The target is an SMI1/KNR4 family protein from Superficieibacter electus.

Target sequence: MGTLLLPAADLPDGFCYPARFCRLIGQNLLDFDPWIVLTGQYLKIRYDGLRSRYPQRRLIPFARREDNDDVACWEAGKGEKVFIVHDFASPGWEQHETFECFADWFHHALDATLTFDDE

Starting nanobody, numbered sequentially along the chain: QVQLQESGGGLVQAGGSLRLSCAAAGRTASSITFGWFRQAPGKEREFVGTMLRKSGRTYYADSVKGRFIISRDNAKNTVYLQMNSLKPEDTAVYYCAADGQSLERSEYYEYWGQGTQVTVSS

The predicted pose of the binder on its target:
């Protein structure tokens, strides 16, 4: 996990990666088109970018859509919920879907994978 | 590591056509997302279009939609930009970019060619 995820020093106080997400990372389940898990330098670039674009939110990205600029995020202080953020939208207009936890988002992402080529 | 080399630029009359090539080395062209960008004198670099990796789906800026077509030849490891119905406002240096982490944001593309000049005269 060395440089795969954001180090604790870069993360908001009190935030820990959910155990189920860490299991996904440990199984190398990183690509289920159209969703891609963010790791390494691409995770850091997106994290820094989201902090700049939405400074009123403490967003921690973990996956992005390939076919648009939607990013799946946790938000520090908001528990297990997953927020789909339409990146580059004007501040206040970026928040789209919300999921109660990582597992709920993951089931949705897998459903999207199964239907991506059907458009 | 990906190396990109654009070619095919030149001078063309308004209404004409031109095909740009972007030869890729280091990675298979179907394994990475490619983008085309352009920069006119005195302007910011602007998005032209993108081709997603596996699916090969394409997305275009409104200003070129219906006139420009991105394609890929996996045997040659090359991505193309077919530019039809060219207008003087299409005059720019055109850049191929690869391994994009955003659909249309140039700062999210890791690898870049050096660019090729396209000049459209009226």
């Amino acid at each position: 996990m060395g440089t795969l995820l954001l180090p604790a020093a870069d993360l908001p106080d009190g935030f820990c990666y959910p155990a189920r997400f860490c299991r996904l990372i440990g199984q190398n389940l990183l690509d289920f088109d159209p969703w891609i898990v963010l790791t390494g330098q691409y995770l850091k670039i997106r994290y820094d970018g989201l902090r700049s674009r939405y400074p009123q939110r403490r967003l921690i990205p973990f996956a992005r859509r390939e076919d648009n600029d939607d990013v799946a995020c946790w938000e520090a202080g908001k528990g297990e919920k997953v927020f789909i953020v339409h990146d580059f939208a004007s501040p206040g207009w970026e928040q789209h879907e919300t999921f109660e936890c990582f597992a709920d988002w993951f089931h949705h992402a897998l459903d999207a994978t199964l239907t991506f080529d059907d458009e | 590591q990906v190396q990109l080399q654009e070619s095919g630029g030149g001078l063309v009359q308004a209404g004409g056509s031109l095909r740009l090539s972007c030869a890729a080395a280091g990675r298979t062209a179907s394994s990475i997302t490619f983008g085309w960008f352009r920069q006119a004198p005195g302007k910011e670099r602007e998005f032209v279009g993108t081709m997603l990796r596996k699916s090969g789906r394409t997305y275009y800026a409104d200003s070129v939609k219906g006139r420009f077509i991105i394609s890929r030849d996996n045997a040659k490891n090359t991505v193309y930009l077919q530019m039809n119905s060219l207008k003087p406002e299409d005059t720019a240096v055109y850049y191929c970019a690869a391994d994009g982490q955003s659909l249309e944001r140039s700062e999210y593309y890791e690898y870049w060619g050096q660019g090729t000049q396209v000049t459209v005269s009226s």

Every structure and binding outcome here comes from computational prediction, not from measurement.

## Mutant 1: position 103

Changing leucine 103 to glycine, in CDR3, makes the nanobody far less likely to bind, by the model. The leucine rests against target Asp67, with its backbone hydrogen-bonded to Asp69. The mutant has no reliable pose, perhaps because glycine both removes that packing and loosens the loop.

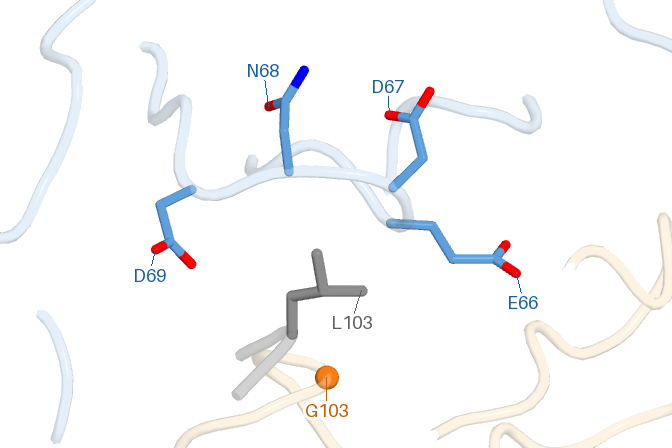
Leucine 103 to glycine near target Glu66 to Asp69, with the old side chain gray, the new one orange and target residues blue. Each close-up shows one of several predicted models, with close polar atoms joined by dashes; the text follows the consensus of the predictions, so the two can differ.

## Mutant 2: positions 53 and 108

With arginine 53 to serine (CDR2) and tyrosine 108 to tryptophan (CDR3), the modelled interaction gets much weaker. Serine hydrogen-bonds to target Glu66 but gives up arginine's salt bridges to Asp31 and Glu66. Tryptophan still lies against target Ile45, Arg46 and Phe88, but lacks tyrosine's hydrogen bond to the target's Arg53. Either loss could matter.

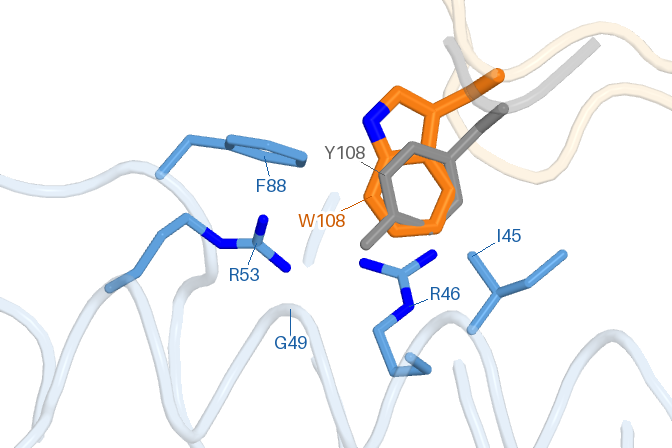
Tyrosine 108 to tryptophan among target Ile45, Arg46, Arg53 and Phe88.

## Mutant 3: position 33

Threonine 33 to histidine, in CDR1, scores about level with the reference, still the starting design, and is not kept. Both side chains only graze target Glu66, which may explain the tolerance.

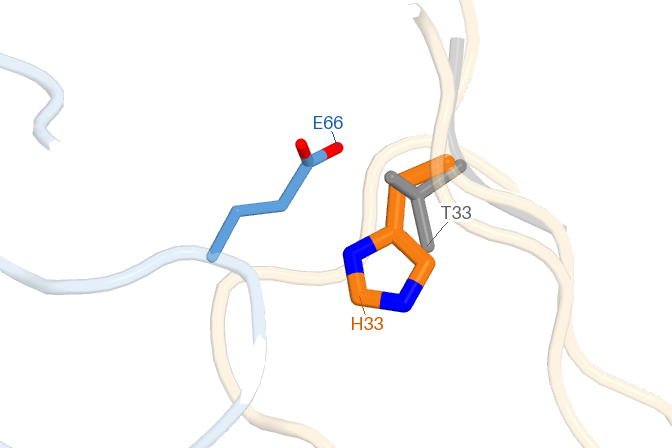
Threonine 33 to histidine near target Glu66.

## Mutant 4: positions 102 and 103

Serine 102 to tyrosine plus leucine 103 to isoleucine badly underperforms in silico. The tyrosine reaches target Arg46, Arg53, Asp87 and Phe88, but both positions lose their hydrogen bonds to Asp69, and isoleucine hardly meets the target. New contacts need not compensate for old ones.

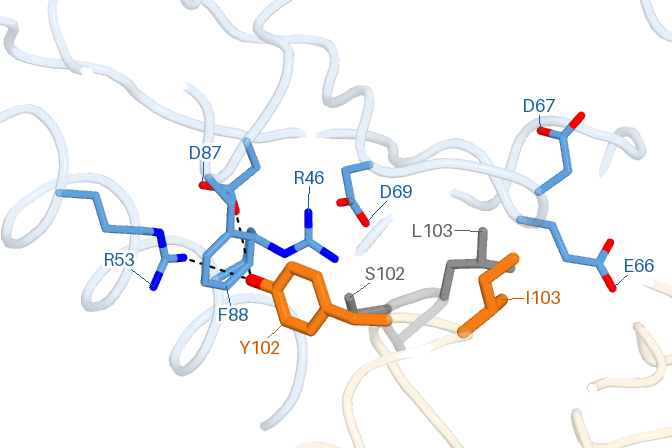
Serine 102 to tyrosine and leucine 103 to isoleucine, with target Arg46, Asp69 and Phe88.

## Mutant 5: positions 99 and 108

Combining aspartate 99 to glycine with tyrosine 108 to histidine is predicted to make binding far weaker. In the reference, CDR3's Asp99 hydrogen-bonds to target Tyr42, while Tyr108 covers Ile45, Arg46 and Phe88. The mutant cannot be placed with confidence, so its contacts are unknown.

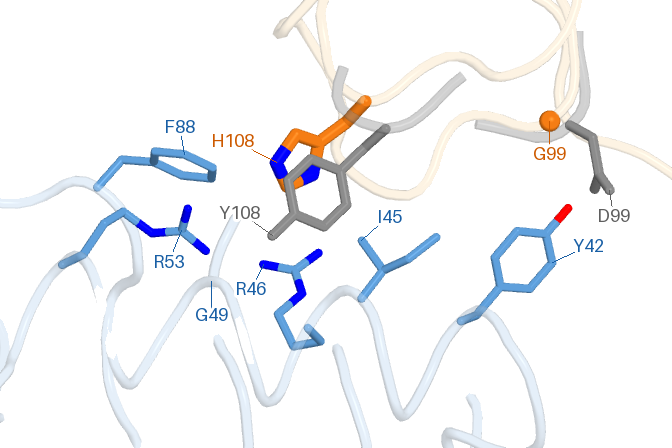
Aspartate 99 to glycine and tyrosine 108 to histidine near target Tyr42, Ile45 and Phe88.

## Mutant 6: positions 33 and 52

Threonine 33 to alanine with leucine 52 to arginine scores above the reference and replaces it. In CDR2, leucine simply sits against target Glu66 and Asp67. Arginine forms a salt bridge with Glu66 and hydrogen-bonds to its backbone, despite the nearby positive charge of target Arg64. Alanine remains peripheral, so charge matching is a plausible explanation, though neither mutation is tested alone.

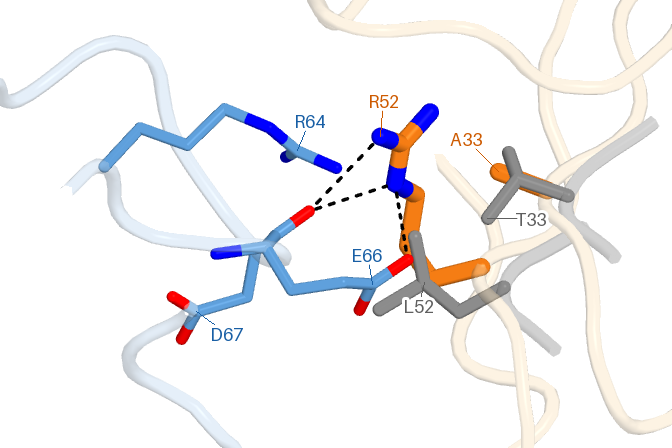
Leucine 52 to arginine and threonine 33 to alanine, with target Arg64, Glu66 and Asp67.

## Mutant 7: positions 99 and 103

Aspartate 99 to glutamate and leucine 103 to proline together score far below the new reference. The longer acid still touches target Tyr42 but loses its hydrogen bond. Proline, which has no backbone NH, keeps contact with target Asn68 but drops the bond to Asp69.

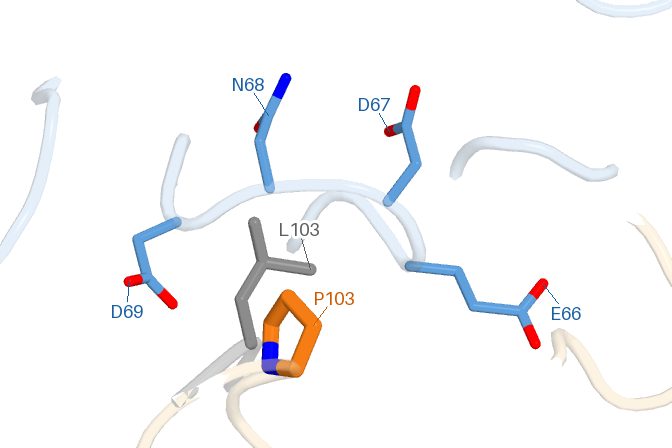
Leucine 103 to proline beside target Asn68 and Asp69.

## Mutant 8: position 55

The modelled interaction weakens with serine 55 to aspartate, in CDR2. Serine only brushes target Asp118 and Glu119, whereas aspartate brings a negative charge close to Asp117. Repulsion from this acidic tail is a likely cause.

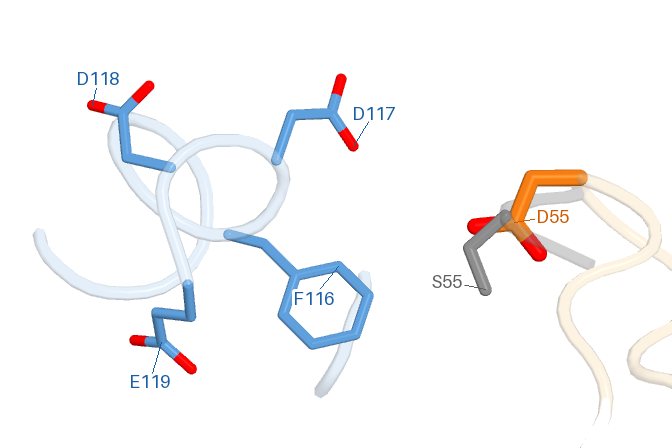
Serine 55 to aspartate near target Asp117, Asp118 and Glu119.

## Mutant 9: positions 59 and 105

A nanobody carrying tyrosine 59 to methionine (CDR2) and arginine 105 to leucine (CDR3) is predicted to bind much more weakly. Methionine cannot reproduce tyrosine's hydrogen bond to the backbone of target Asp67. Leucine, like arginine, leans on target Phe88, so the clearer loss is at 59, though either change may contribute.

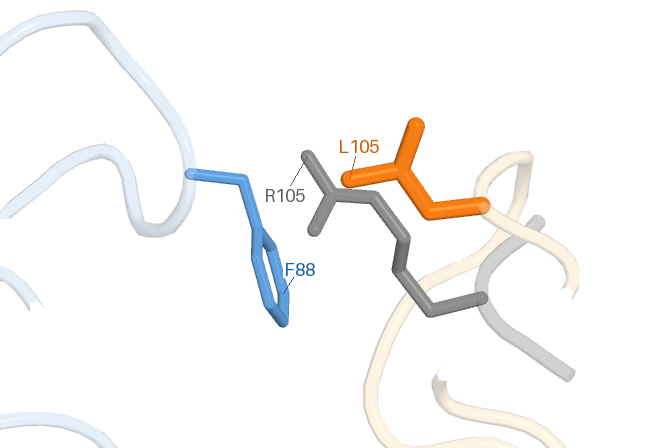
Arginine 105 to leucine beside target Phe88.

## Mutant 10: positions 101 and 103

Glutamine 101 to isoleucine plus leucine 103 to arginine falls far below the reference in silico. Isoleucine nestles against target Tyr42, Ile45 and Arg64 but cannot make glutamine's hydrogen bond to Arg64. Arginine finds the backbone of target Asp67, yet forms no salt bridge and loses leucine's hold on Asn68 and Asp69.

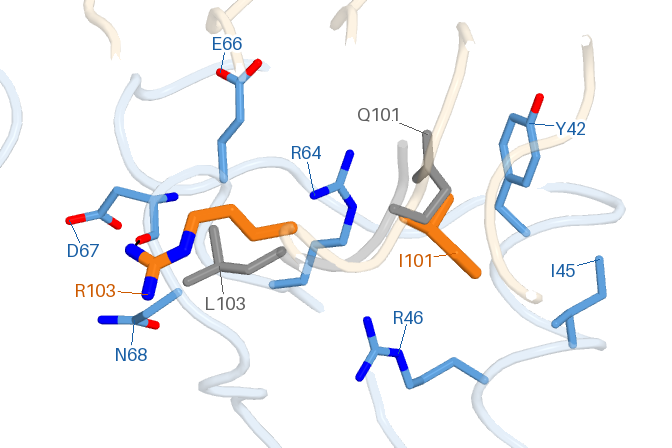
Glutamine 101 to isoleucine and leucine 103 to arginine, with target Tyr42, Arg64 and Asp67.

## Mutant 11: position 110

Glutamate 110 to phenylalanine, in CDR3, is predicted to bind more tightly and becomes the reference. Glutamate hydrogen-bonds to target Gln41 and Tyr42, while the ring packs against both and extends to Ile45. Covering this partly hydrophobic helix face appears to be worth more than the polar bonds it replaces.

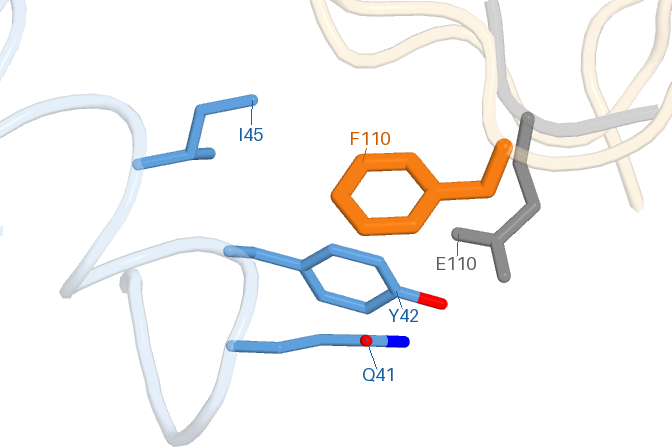
Glutamate 110 to phenylalanine beside target Gln41, Tyr42 and Ile45.

## Mutant 12: positions 55 and 103

By the model, serine 55 to leucine with leucine 103 to tyrosine is much less likely to bind. Position 55 trades a hydrogen bond to target Asp118 for contact with Asp117. Tyrosine preserves the contacts with target Asp67, Asn68 and Asp69, so the contacts do not readily explain so large a drop.

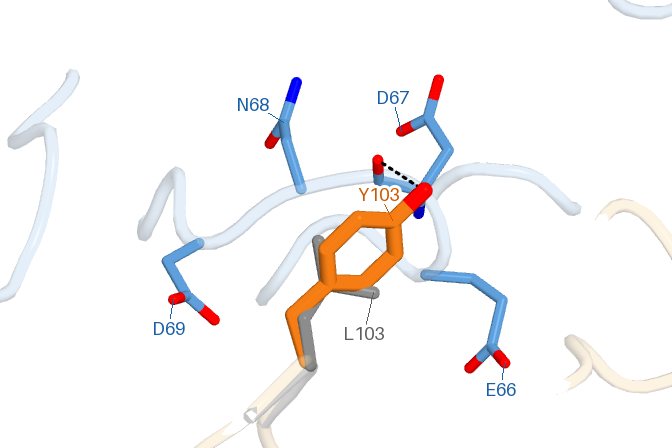
Leucine 103 to tyrosine near target Asp67, Asn68 and Asp69.

## Mutant 13: positions 54 and 106

Lysine 54 to arginine (CDR2) with serine 106 to glutamate (CDR3) outperforms the reference in silico, and both are carried forward. Lysine pairs with target Asp31, while arginine's broader charged group also reaches Asp33. Neither residue at 106 makes lasting target contact, which points to the arginine without isolating it.

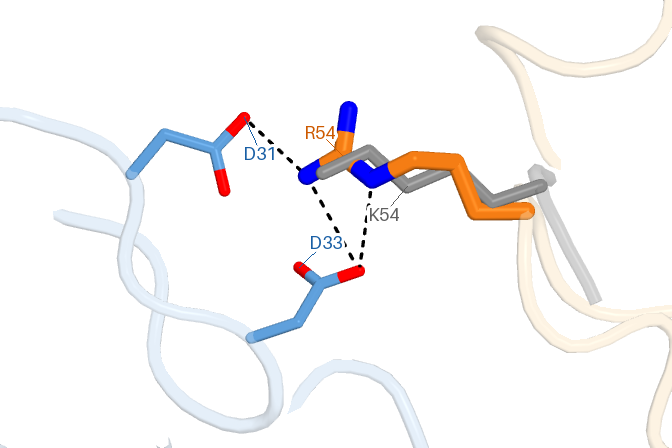
Lysine 54 to arginine with target Asp31 and Asp33.

## Mutant 14: positions 33 and 57

Alanine 33 to lysine with arginine 57 to tyrosine leaves predicted binding about the same, so the reference stays. Lysine takes over the salt bridge to target Glu66 from the binder's Arg52. In CDR2, tyrosine gives up arginine's contacts with target Asp67 and Phe116 and only skims Asp117. Gains and losses may cancel, or these contacts may matter little.

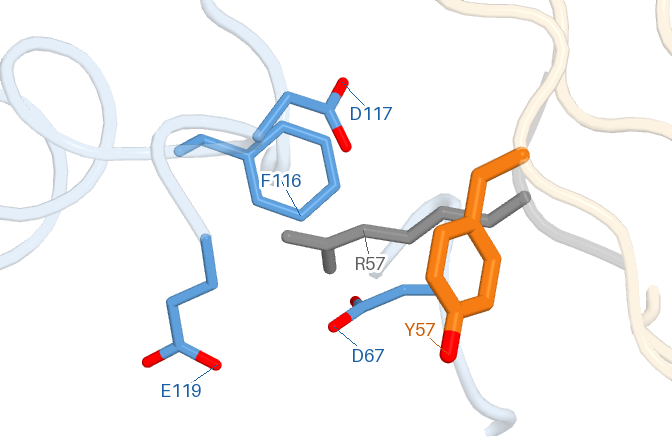
Arginine 57 to tyrosine near target Asp67, Phe116 and Asp117.

## Mutant 15: positions 105 and 108

Arginine 105 to phenylalanine and tyrosine 108 to aspartate make the modelled interaction much weaker. Position 105 still meets target Phe88. The short, charged aspartate, however, loses tyrosine's packing against target Ile45, Arg46 and Phe88 and its hydrogen bonds, probably leaving that patch poorly covered.

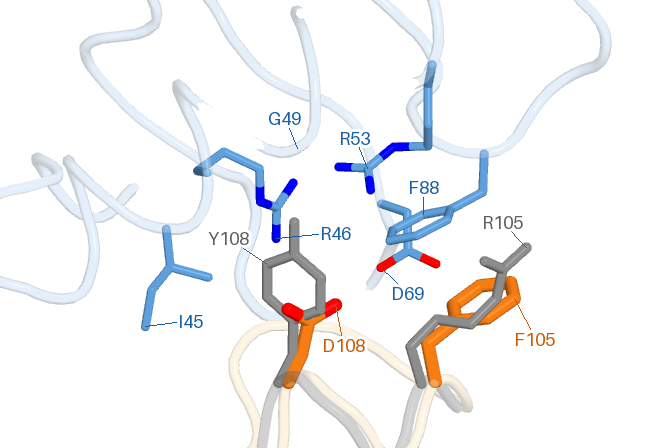
Tyrosine 108 to aspartate and arginine 105 to phenylalanine, with target Ile45, Arg46 and Phe88.

## Mutant 16: positions 55 and 99

Serine 55 to tryptophan plus aspartate 99 to glycine scores below the reference. Tryptophan lies against target Phe116 and Asp117, where serine touched Asp118. Glycine loses aspartate's hydrogen bond and packing with target Tyr42, which the added bulk at 55 may fail to offset.

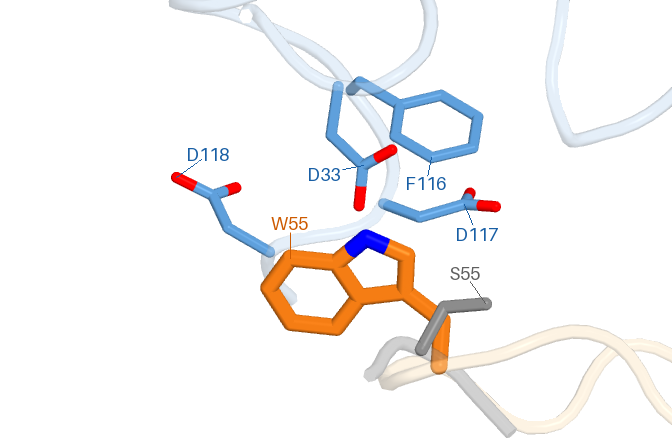
Serine 55 to tryptophan beside target Phe116, Asp117 and Asp118.

## Mutant 17: positions 102 and 110

With serine 102 to aspartate and phenylalanine 110 to leucine, binding is far less likely, by the model. In the reference, these positions touch target Phe88 and the Tyr42 helix, respectively. No dependable pose emerges, but an added acid near target Asp69 and a smaller cover for the helix are both plausible causes.

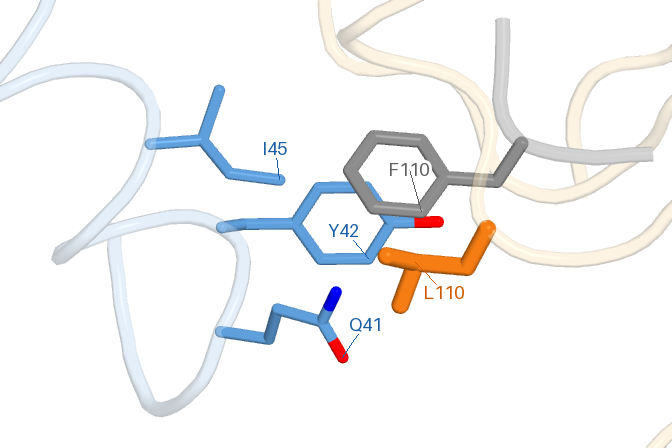
Phenylalanine 110 to leucine near target Gln41, Tyr42 and Ile45.

## What the target wants

The best design is mutant 13, which scores far above the start and has a confidently predicted interface. It carries Ala33, Arg52, Arg54, Glu106 and Phe110.

Final sequence: QVQLQESGGGLVQAGGSLRLSCAAAGRTASSIAFGWFRQAPGKEREFVGTMRRRSGRTYYADSVKGRFIISRDNAKNTVYLQMNSLKPEDTAVYYCAADGQSLEREEYYFYWGQGTQVTVSS

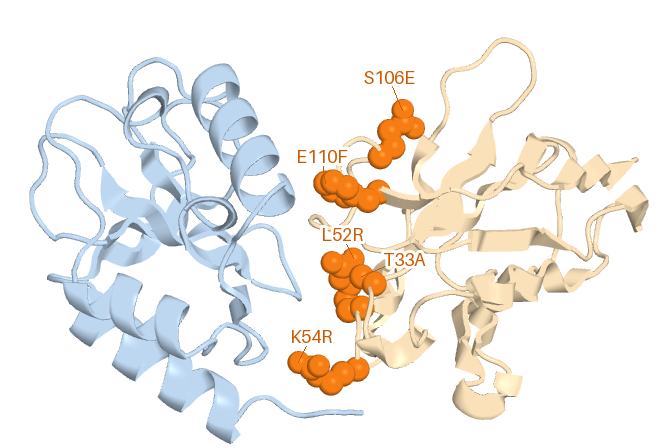
The final complex, with the target pale blue, the binder pale orange and side chains changed from the start as orange spheres.

The predictions favor a positively charged CDR2, with arginines at 52, 53 and 54 facing target Asp31, Asp33 and Glu66. Binder positions 33 and 57 appear more forgiving.

In CDR3, they favor aromatic cover for the target's helical face: Phe110 over Gln41, Tyr42 and Ile45, and Tyr108 between Ile45, Arg46 and Phe88. They also favor keeping Leu103 against the target loop around Asp69, since every mutant that replaces it scores far lower.

The hydrogen bonds from binder Asp99 to target Tyr42, Gln101 to Arg64, and Tyr59 to the Asp67 backbone look worth preserving, although these positions only change alongside others. The predictions argue against an acid at 55 beside the target's acidic tail, glycine at 99 or 103, and giving up the tyrosine at 108.